# Designing a minibinder against a DUF1508 domain-containing protein

An exposed β-strand poses a particular chemical problem: its backbone offers hydrogen bonds to almost any partner strand, so recognition also depends on the side chains around it. In this target, a DUF1508 domain-containing protein from Actinomycetes, such a strand lies beside a helix, and both mix nonpolar with charged residues.

Target sequence: MASGRFRWQLKAPNGRVVAVSSPVYESAAEAERAFTELAAAGPTLVARITHVREGIGWIWALPGVRGNPVARSSRAYERYATCQNAFRRFVALLAKPDLPAGPGLPR

Starting 90-residue minibinder: PKKKIPLKDGTEVKLPDGIKVKFSILEKDGKKKILAEVKRPFGKTQKFIIDQVYTKNLEVELHESPDGTTYAFIFKVEDGSEYVLFIRAN

All structures and binding effects described here came from computation, not experiment. In the starting model, binder residues 82–88 paired with the target backbone from Pro43 to Ile49. Each candidate was made from, and compared with, the best design so far. Edits always refer to the binder.

1. Phe48Tyr + Leu85Gln underperformed severely in silico. Binder Phe48 had rested against target Thr44 and Val46, and Leu85 against the same valine, but the candidate could not be placed reliably on the target. Both edits added polar groups, which may have been costly to bury beside a valine.

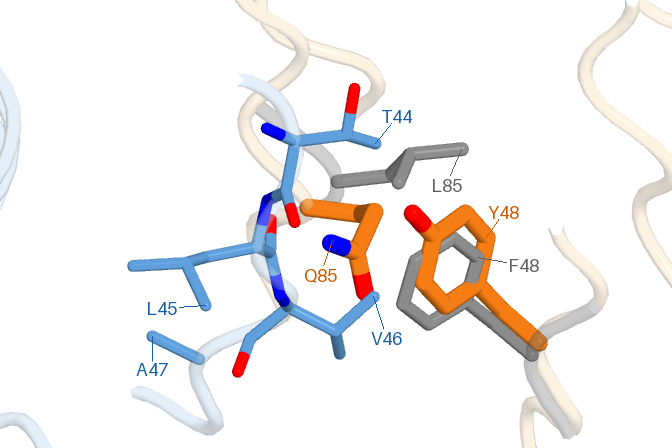
Phe48Tyr + Leu85Gln laid onto the earlier design's pose near target Thr44 and Val46, with old side chains gray, new ones orange and target residues blue. These views use one predicted model apiece and draw its polar contacts as dashes; the text follows the consensus of the predictions, so the two can differ.

2. Ile74Thr + Ser81Thr was predicted to weaken binding. Binder Ile74 had grazed target Tyr80 and Gln84, while Ser81 hydrogen-bonded to target Arg48 and lay against Thr50. Threonine adds polarity at the first position and branching at the second, but without a dependable modelled complex the cause remained open.

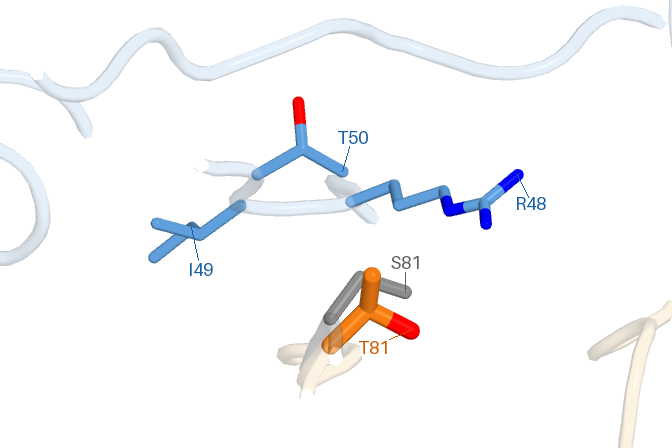
Ser81Thr beside target Arg48, Ile49 and Thr50.

3. Phe48Met + Arg88Gln left predicted binding essentially unchanged and was not adopted. The methionine touched target Thr44 but no longer Val46. Binder Gln88 retained the arginine's packing against target Pro43 and its backbone hydrogen bond there, which requires no particular side chain.

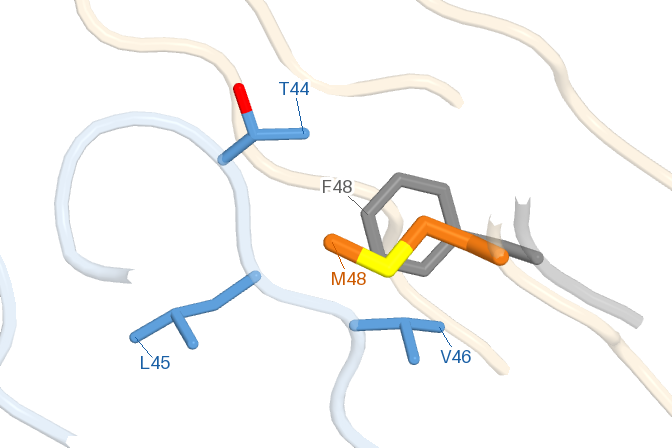
Phe48Met beside target Thr44, Leu45 and Val46.

4. Pro1Glu + His63Gln outperformed the starting design in silico and was carried forward. Binder residue 1 made no lasting target contact in either form. His63 had only brushed target Gln84 and Arg88, whereas Gln63 hydrogen-bonded to that arginine. An amide oxygen is a good acceptor for guanidinium, making this the likelier, though unisolated, source of the gain.

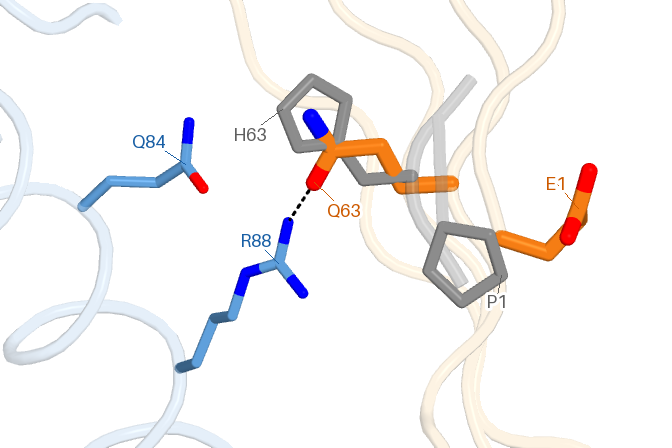
The His63Gln + Pro1Glu candidate, with target Gln84 and Arg88.

5. Gln46Glu made no appreciable difference in silico and was set aside. The glutamate kept the hydrogen bond to target Thr44 but lost the packing against it, while binder Tyr83 gained a hydrogen bond to target Arg48. A threonine hydroxyl can donate to amide or carboxylate, which may explain the tolerance.

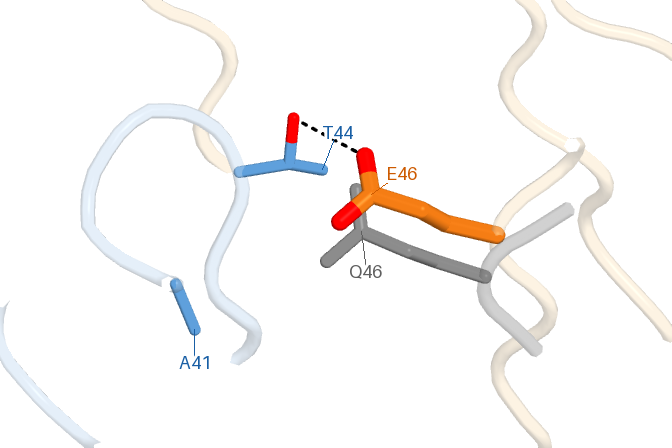
Gln46Glu beside target Ala41 and Thr44.

6. Arg40Leu + Phe48Val was predicted to weaken binding. Binder Arg40 had hydrogen-bonded to target Thr44 and the Pro43 backbone; leucine merely lay against the proline. Binder Phe48 had covered target Thr44, Leu45 and Val46, but valine reached only Val46. Either loss could have mattered, and a new bond from binder Arg88 to the target Gly42 backbone evidently did not compensate.

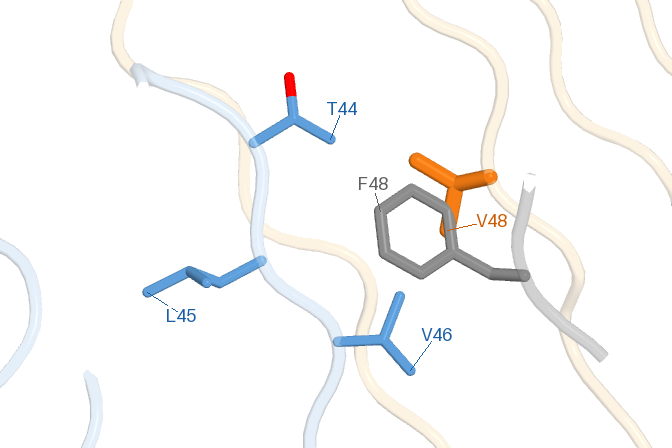
Phe48Val beside target Thr44, Leu45 and Val46.

7. Asp51Pro outperformed the best design so far in silico and replaced it. Neither residue at this binder loop position touched the target consistently, and neighbouring Gln52 lost its hydrogen bond to target Arg48. The contacts did not explain the gain, although proline may have stiffened the loop.

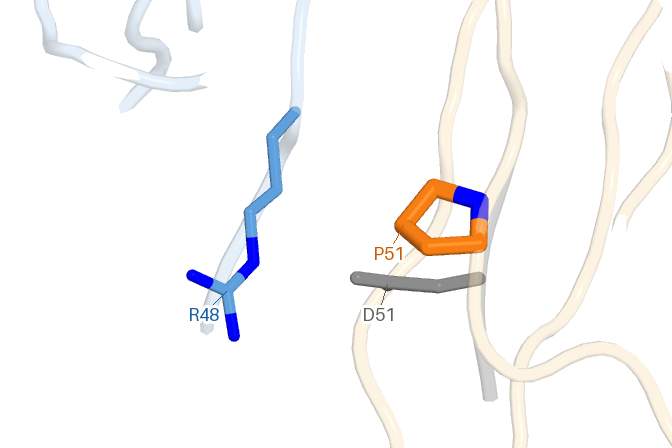
Asp51Pro, with target Arg48.

8. Ile74Arg + Ser81Asp underperformed in silico. Binder Arg74 hydrogen-bonded to target Tyr80, and Asp81 formed a salt bridge with target Arg48 and a hydrogen bond to Thr50. However, binder Val84 and Phe86 lost their respective packing on target Phe87 and Val91, and Gln63 switched from target Arg88 to Gln84. The new polar contacts may have come at the expense of the fit along the helix.

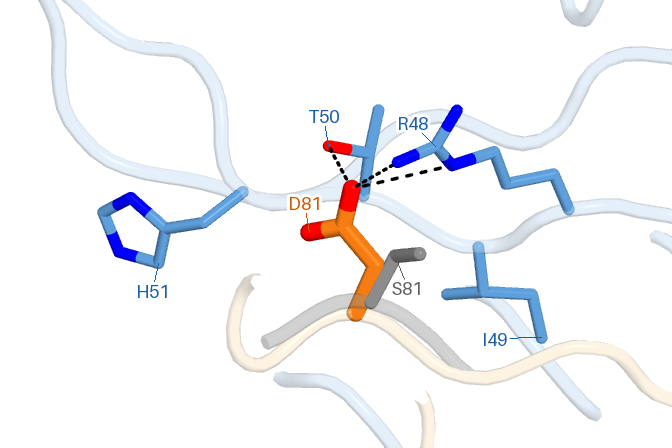
Ser81Asp beside target Arg48, Thr50 and His51.

9. Phe86Glu was predicted to weaken binding sharply, and no credible bound arrangement emerged. Binder Phe86 had paired its backbone with target Leu45 and set its ring against target Phe87, Arg88 and Val91. This single edit suggested that the largely nonpolar patch could not accept a carboxylate in place of the ring, even with an arginine nearby.

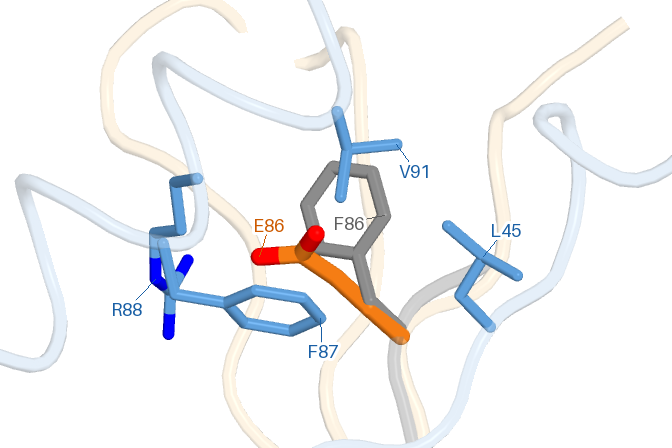
Phe86Glu laid onto the earlier design's pose, among target Leu45, Phe87, Arg88 and Val91.

10. Glu82Val + Tyr83Leu underperformed in silico. Binder Val82 preserved the backbone pairing with target Ile49 and the packing on Tyr80, but could not hydrogen-bond to that tyrosine. Leu83 touched target Arg48 without reaching Val46 as Tyr83 had, and binder Val84 lost contact with target Phe87. The strand thus stayed paired, apparently with less side-chain support.

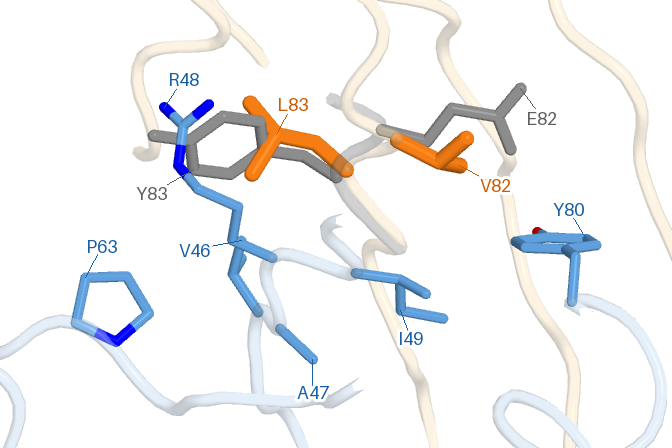
Glu82Val + Tyr83Leu near target Val46, Arg48, Ile49 and Tyr80.

11. Ala72Leu + Glu82Asp was predicted to strengthen binding and became the best design so far. Binder Ala72 had scarcely reached target Arg88; leucine packed against both it and Gln84, although binder Phe86 gave up its contact with that arginine. Asp82 kept the glutamate's interactions with target Ile49 and Tyr80. Added nonpolar bulk against the helix was a plausible explanation, but the edits were not separated.

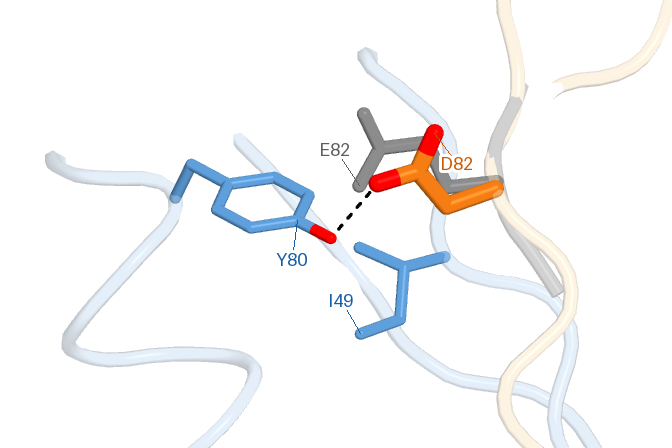
Glu82Asp beside target Ile49 and Tyr80.

12. Arg40Lys + Leu85Ile underperformed in silico. Binder Lys40 still hydrogen-bonded to target Thr44 but missed the Pro43 backbone, and Ile85 still packed on target Val46. Despite contacts gained elsewhere, arginine's broader hydrogen-bonding group or leucine's shape seemed better suited to the site.

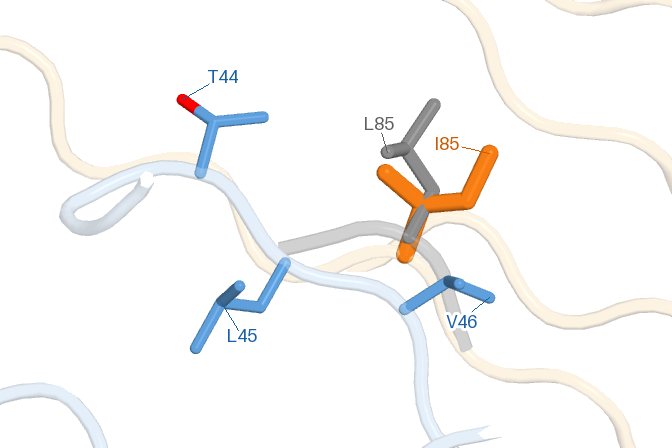
Leu85Ile beside target Thr44, Leu45 and Val46.

13. Tyr54Lys + Thr55Ile outperformed the best design so far in silico, and both edits were kept. Neither loop position had a persistent target contact before or after. Elsewhere, binder Arg88 gained a hydrogen bond to the target Val91 backbone, while Val84 lost its packing on target Phe87. The benefit was presumably indirect.

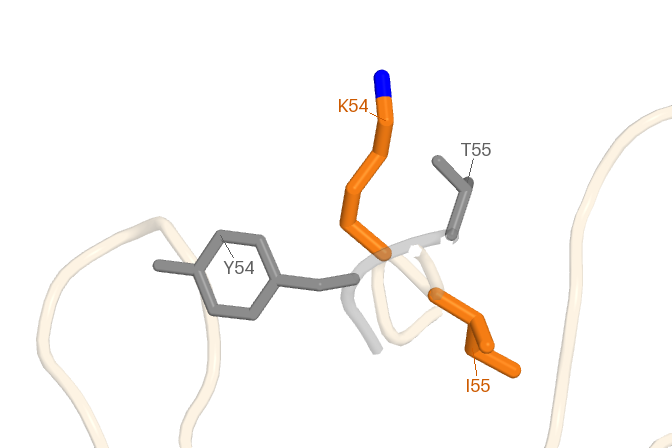
Tyr54Lys + Thr55Ile, with no target residue close enough to be drawn.

14. Phe86Tyr + Arg88Leu was predicted to weaken binding greatly. Both residues kept their backbone pairing, but the binder's ring traded contact with target Pro43 for target Arg88, which lost its bond to binder Gln63. Leu88 also lacked the hydrogen bond to the target Val91 backbone. Since glutamine had been tolerated at binder position 88 in candidate 3, the cost may have come from losing all side-chain polarity there or from placing a hydroxyl in the nonpolar patch.

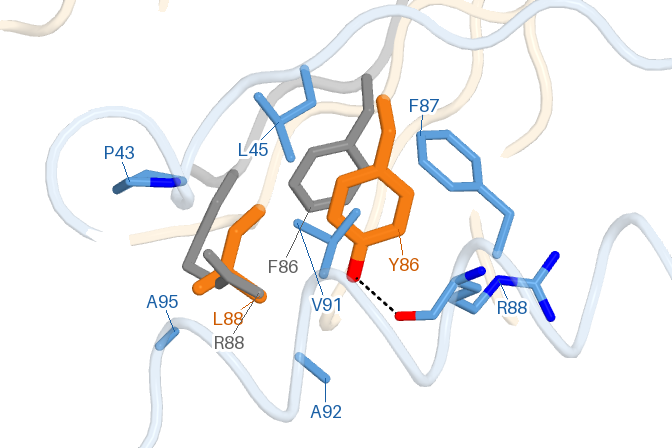
Phe86Tyr + Arg88Leu near target Pro43, Phe87, Arg88 and Val91.

15. Leu72Asp + Ile87Val underperformed by a wide margin in silico. Binder Asp72 replaced leucine's packing with a hydrogen bond to target Gln84 and a salt bridge to target Arg88. Val87, like the isoleucine, only skimmed target Pro43 and Thr44, while binder Phe86 lost Pro43 and binder Arg88 lost its bond to Val91. The charge pair probably failed to repay the lost nonpolar cover.

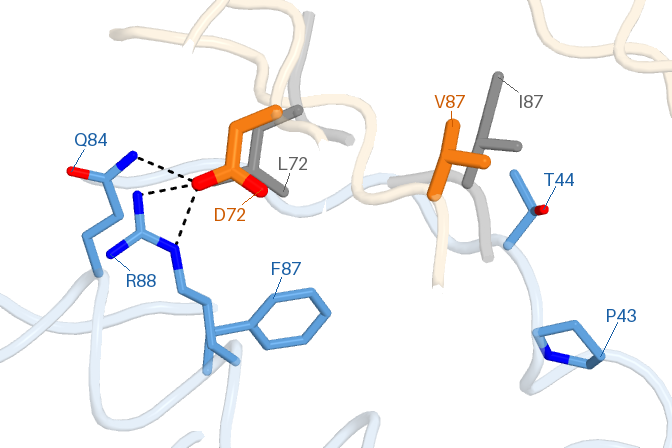
Leu72Asp + Ile87Val near target Pro43, Thr44, Gln84 and Arg88.

16. Asp82Gly + Tyr83Phe was predicted to weaken binding markedly. Glycine kept the backbone pairing with target Ile49 but abandoned Tyr80, and may have loosened the binder's strand. Phe83 still lay against target Arg48, yet that arginine lost its salt bridge to binder Asp79. New packing on the target helix did not appear to offset these losses.

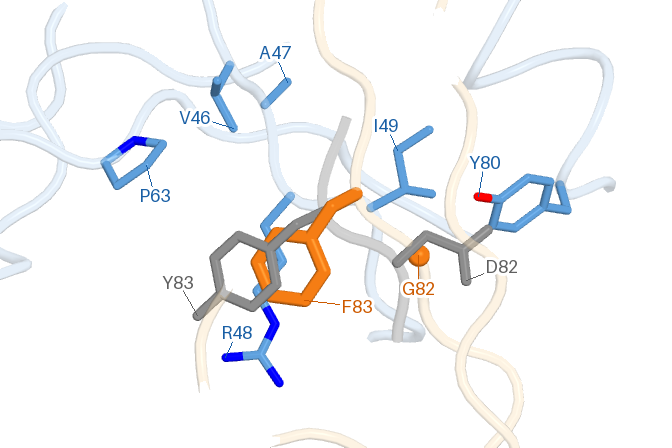
Asp82Gly + Tyr83Phe near target Arg48, Ile49 and Tyr80.

17. Ile50Leu + Asp82Gln underperformed in silico. Binder Leu50 came into marginal contact with target Val46, and Gln82 reproduced the aspartate's interactions with target Ile49 and Tyr80. Binder Arg88 lost its bond to the target Val91 backbone. The local contacts offered little explanation, though an amide may accept the tyrosine's hydrogen bond less strongly than a carboxylate.

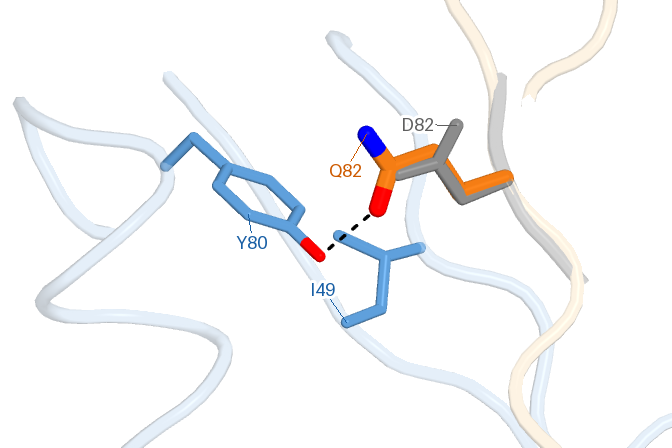
Asp82Gln beside target Ile49 and Tyr80.

18. Phe48Met + Tyr83Phe was predicted to weaken binding. Methionine covered target Thr44, Leu45 and Val46, and Phe83 stayed against target Arg48. Binder Thr70 gained a hydrogen bond to target Arg88, while binder Arg88 lost its bond to target Val91. Because Phe48Met had appeared in a neutral pair, suspicion fell on the missing tyrosine hydroxyl, although the backgrounds differed.

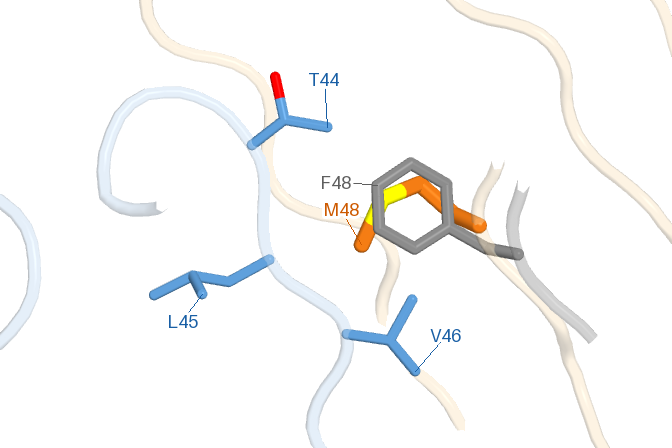
Phe48Met beside target Thr44, Leu45 and Val46.

Candidate 13 was the best design overall, with a confidently modelled interface, and it far outperformed the starting design in silico. It carried Pro1Glu + Asp51Pro + Tyr54Lys + Thr55Ile + His63Gln + Ala72Leu + Glu82Asp.

Final sequence: EKKKIPLKDGTEVKLPDGIKVKFSILEKDGKKKILAEVKRPFGKTQKFIIPQVKIKNLEVELQESPDGTTYLFIFKVEDGSDYVLFIRAN

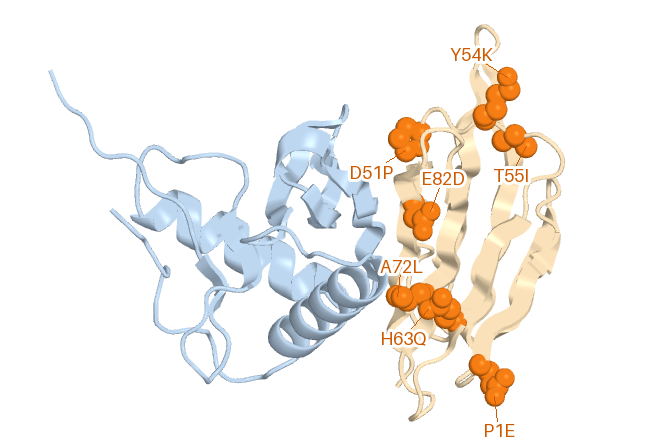
The final complex, with the target pale blue, the binder pale orange and side chains that differ from the start as orange spheres.

Taken together, the predictions favored a binder strand paired through residues 82, 84, 86 and 88 with target Ile49, Ala47, Leu45 and Pro43. Against the target helix, they favored phenylalanine at binder position 86 beside Phe87 and Val91, leucine at 72 over Gln84 and Arg88, and glutamine at 63 to bond with that arginine. Near target Thr44 and Val46, they favored sizeable nonpolar residues at binder positions 48 and 85, with arginine at 40. The other end suited an acid at binder position 82 facing target Tyr80, with binder Asp79, Ser81 and Tyr83 around target Arg48. Binder position 88 suited a long polar side chain, and loop edits outside the interface also helped.

Most of these preferences were inferred from paired edits; the clearest warning was against a carboxylate at binder position 86. More tentatively, the predictions disfavored polar groups on the nonpolar patches, loss of the acid at binder position 82, and salt bridges gained at the cost of packing.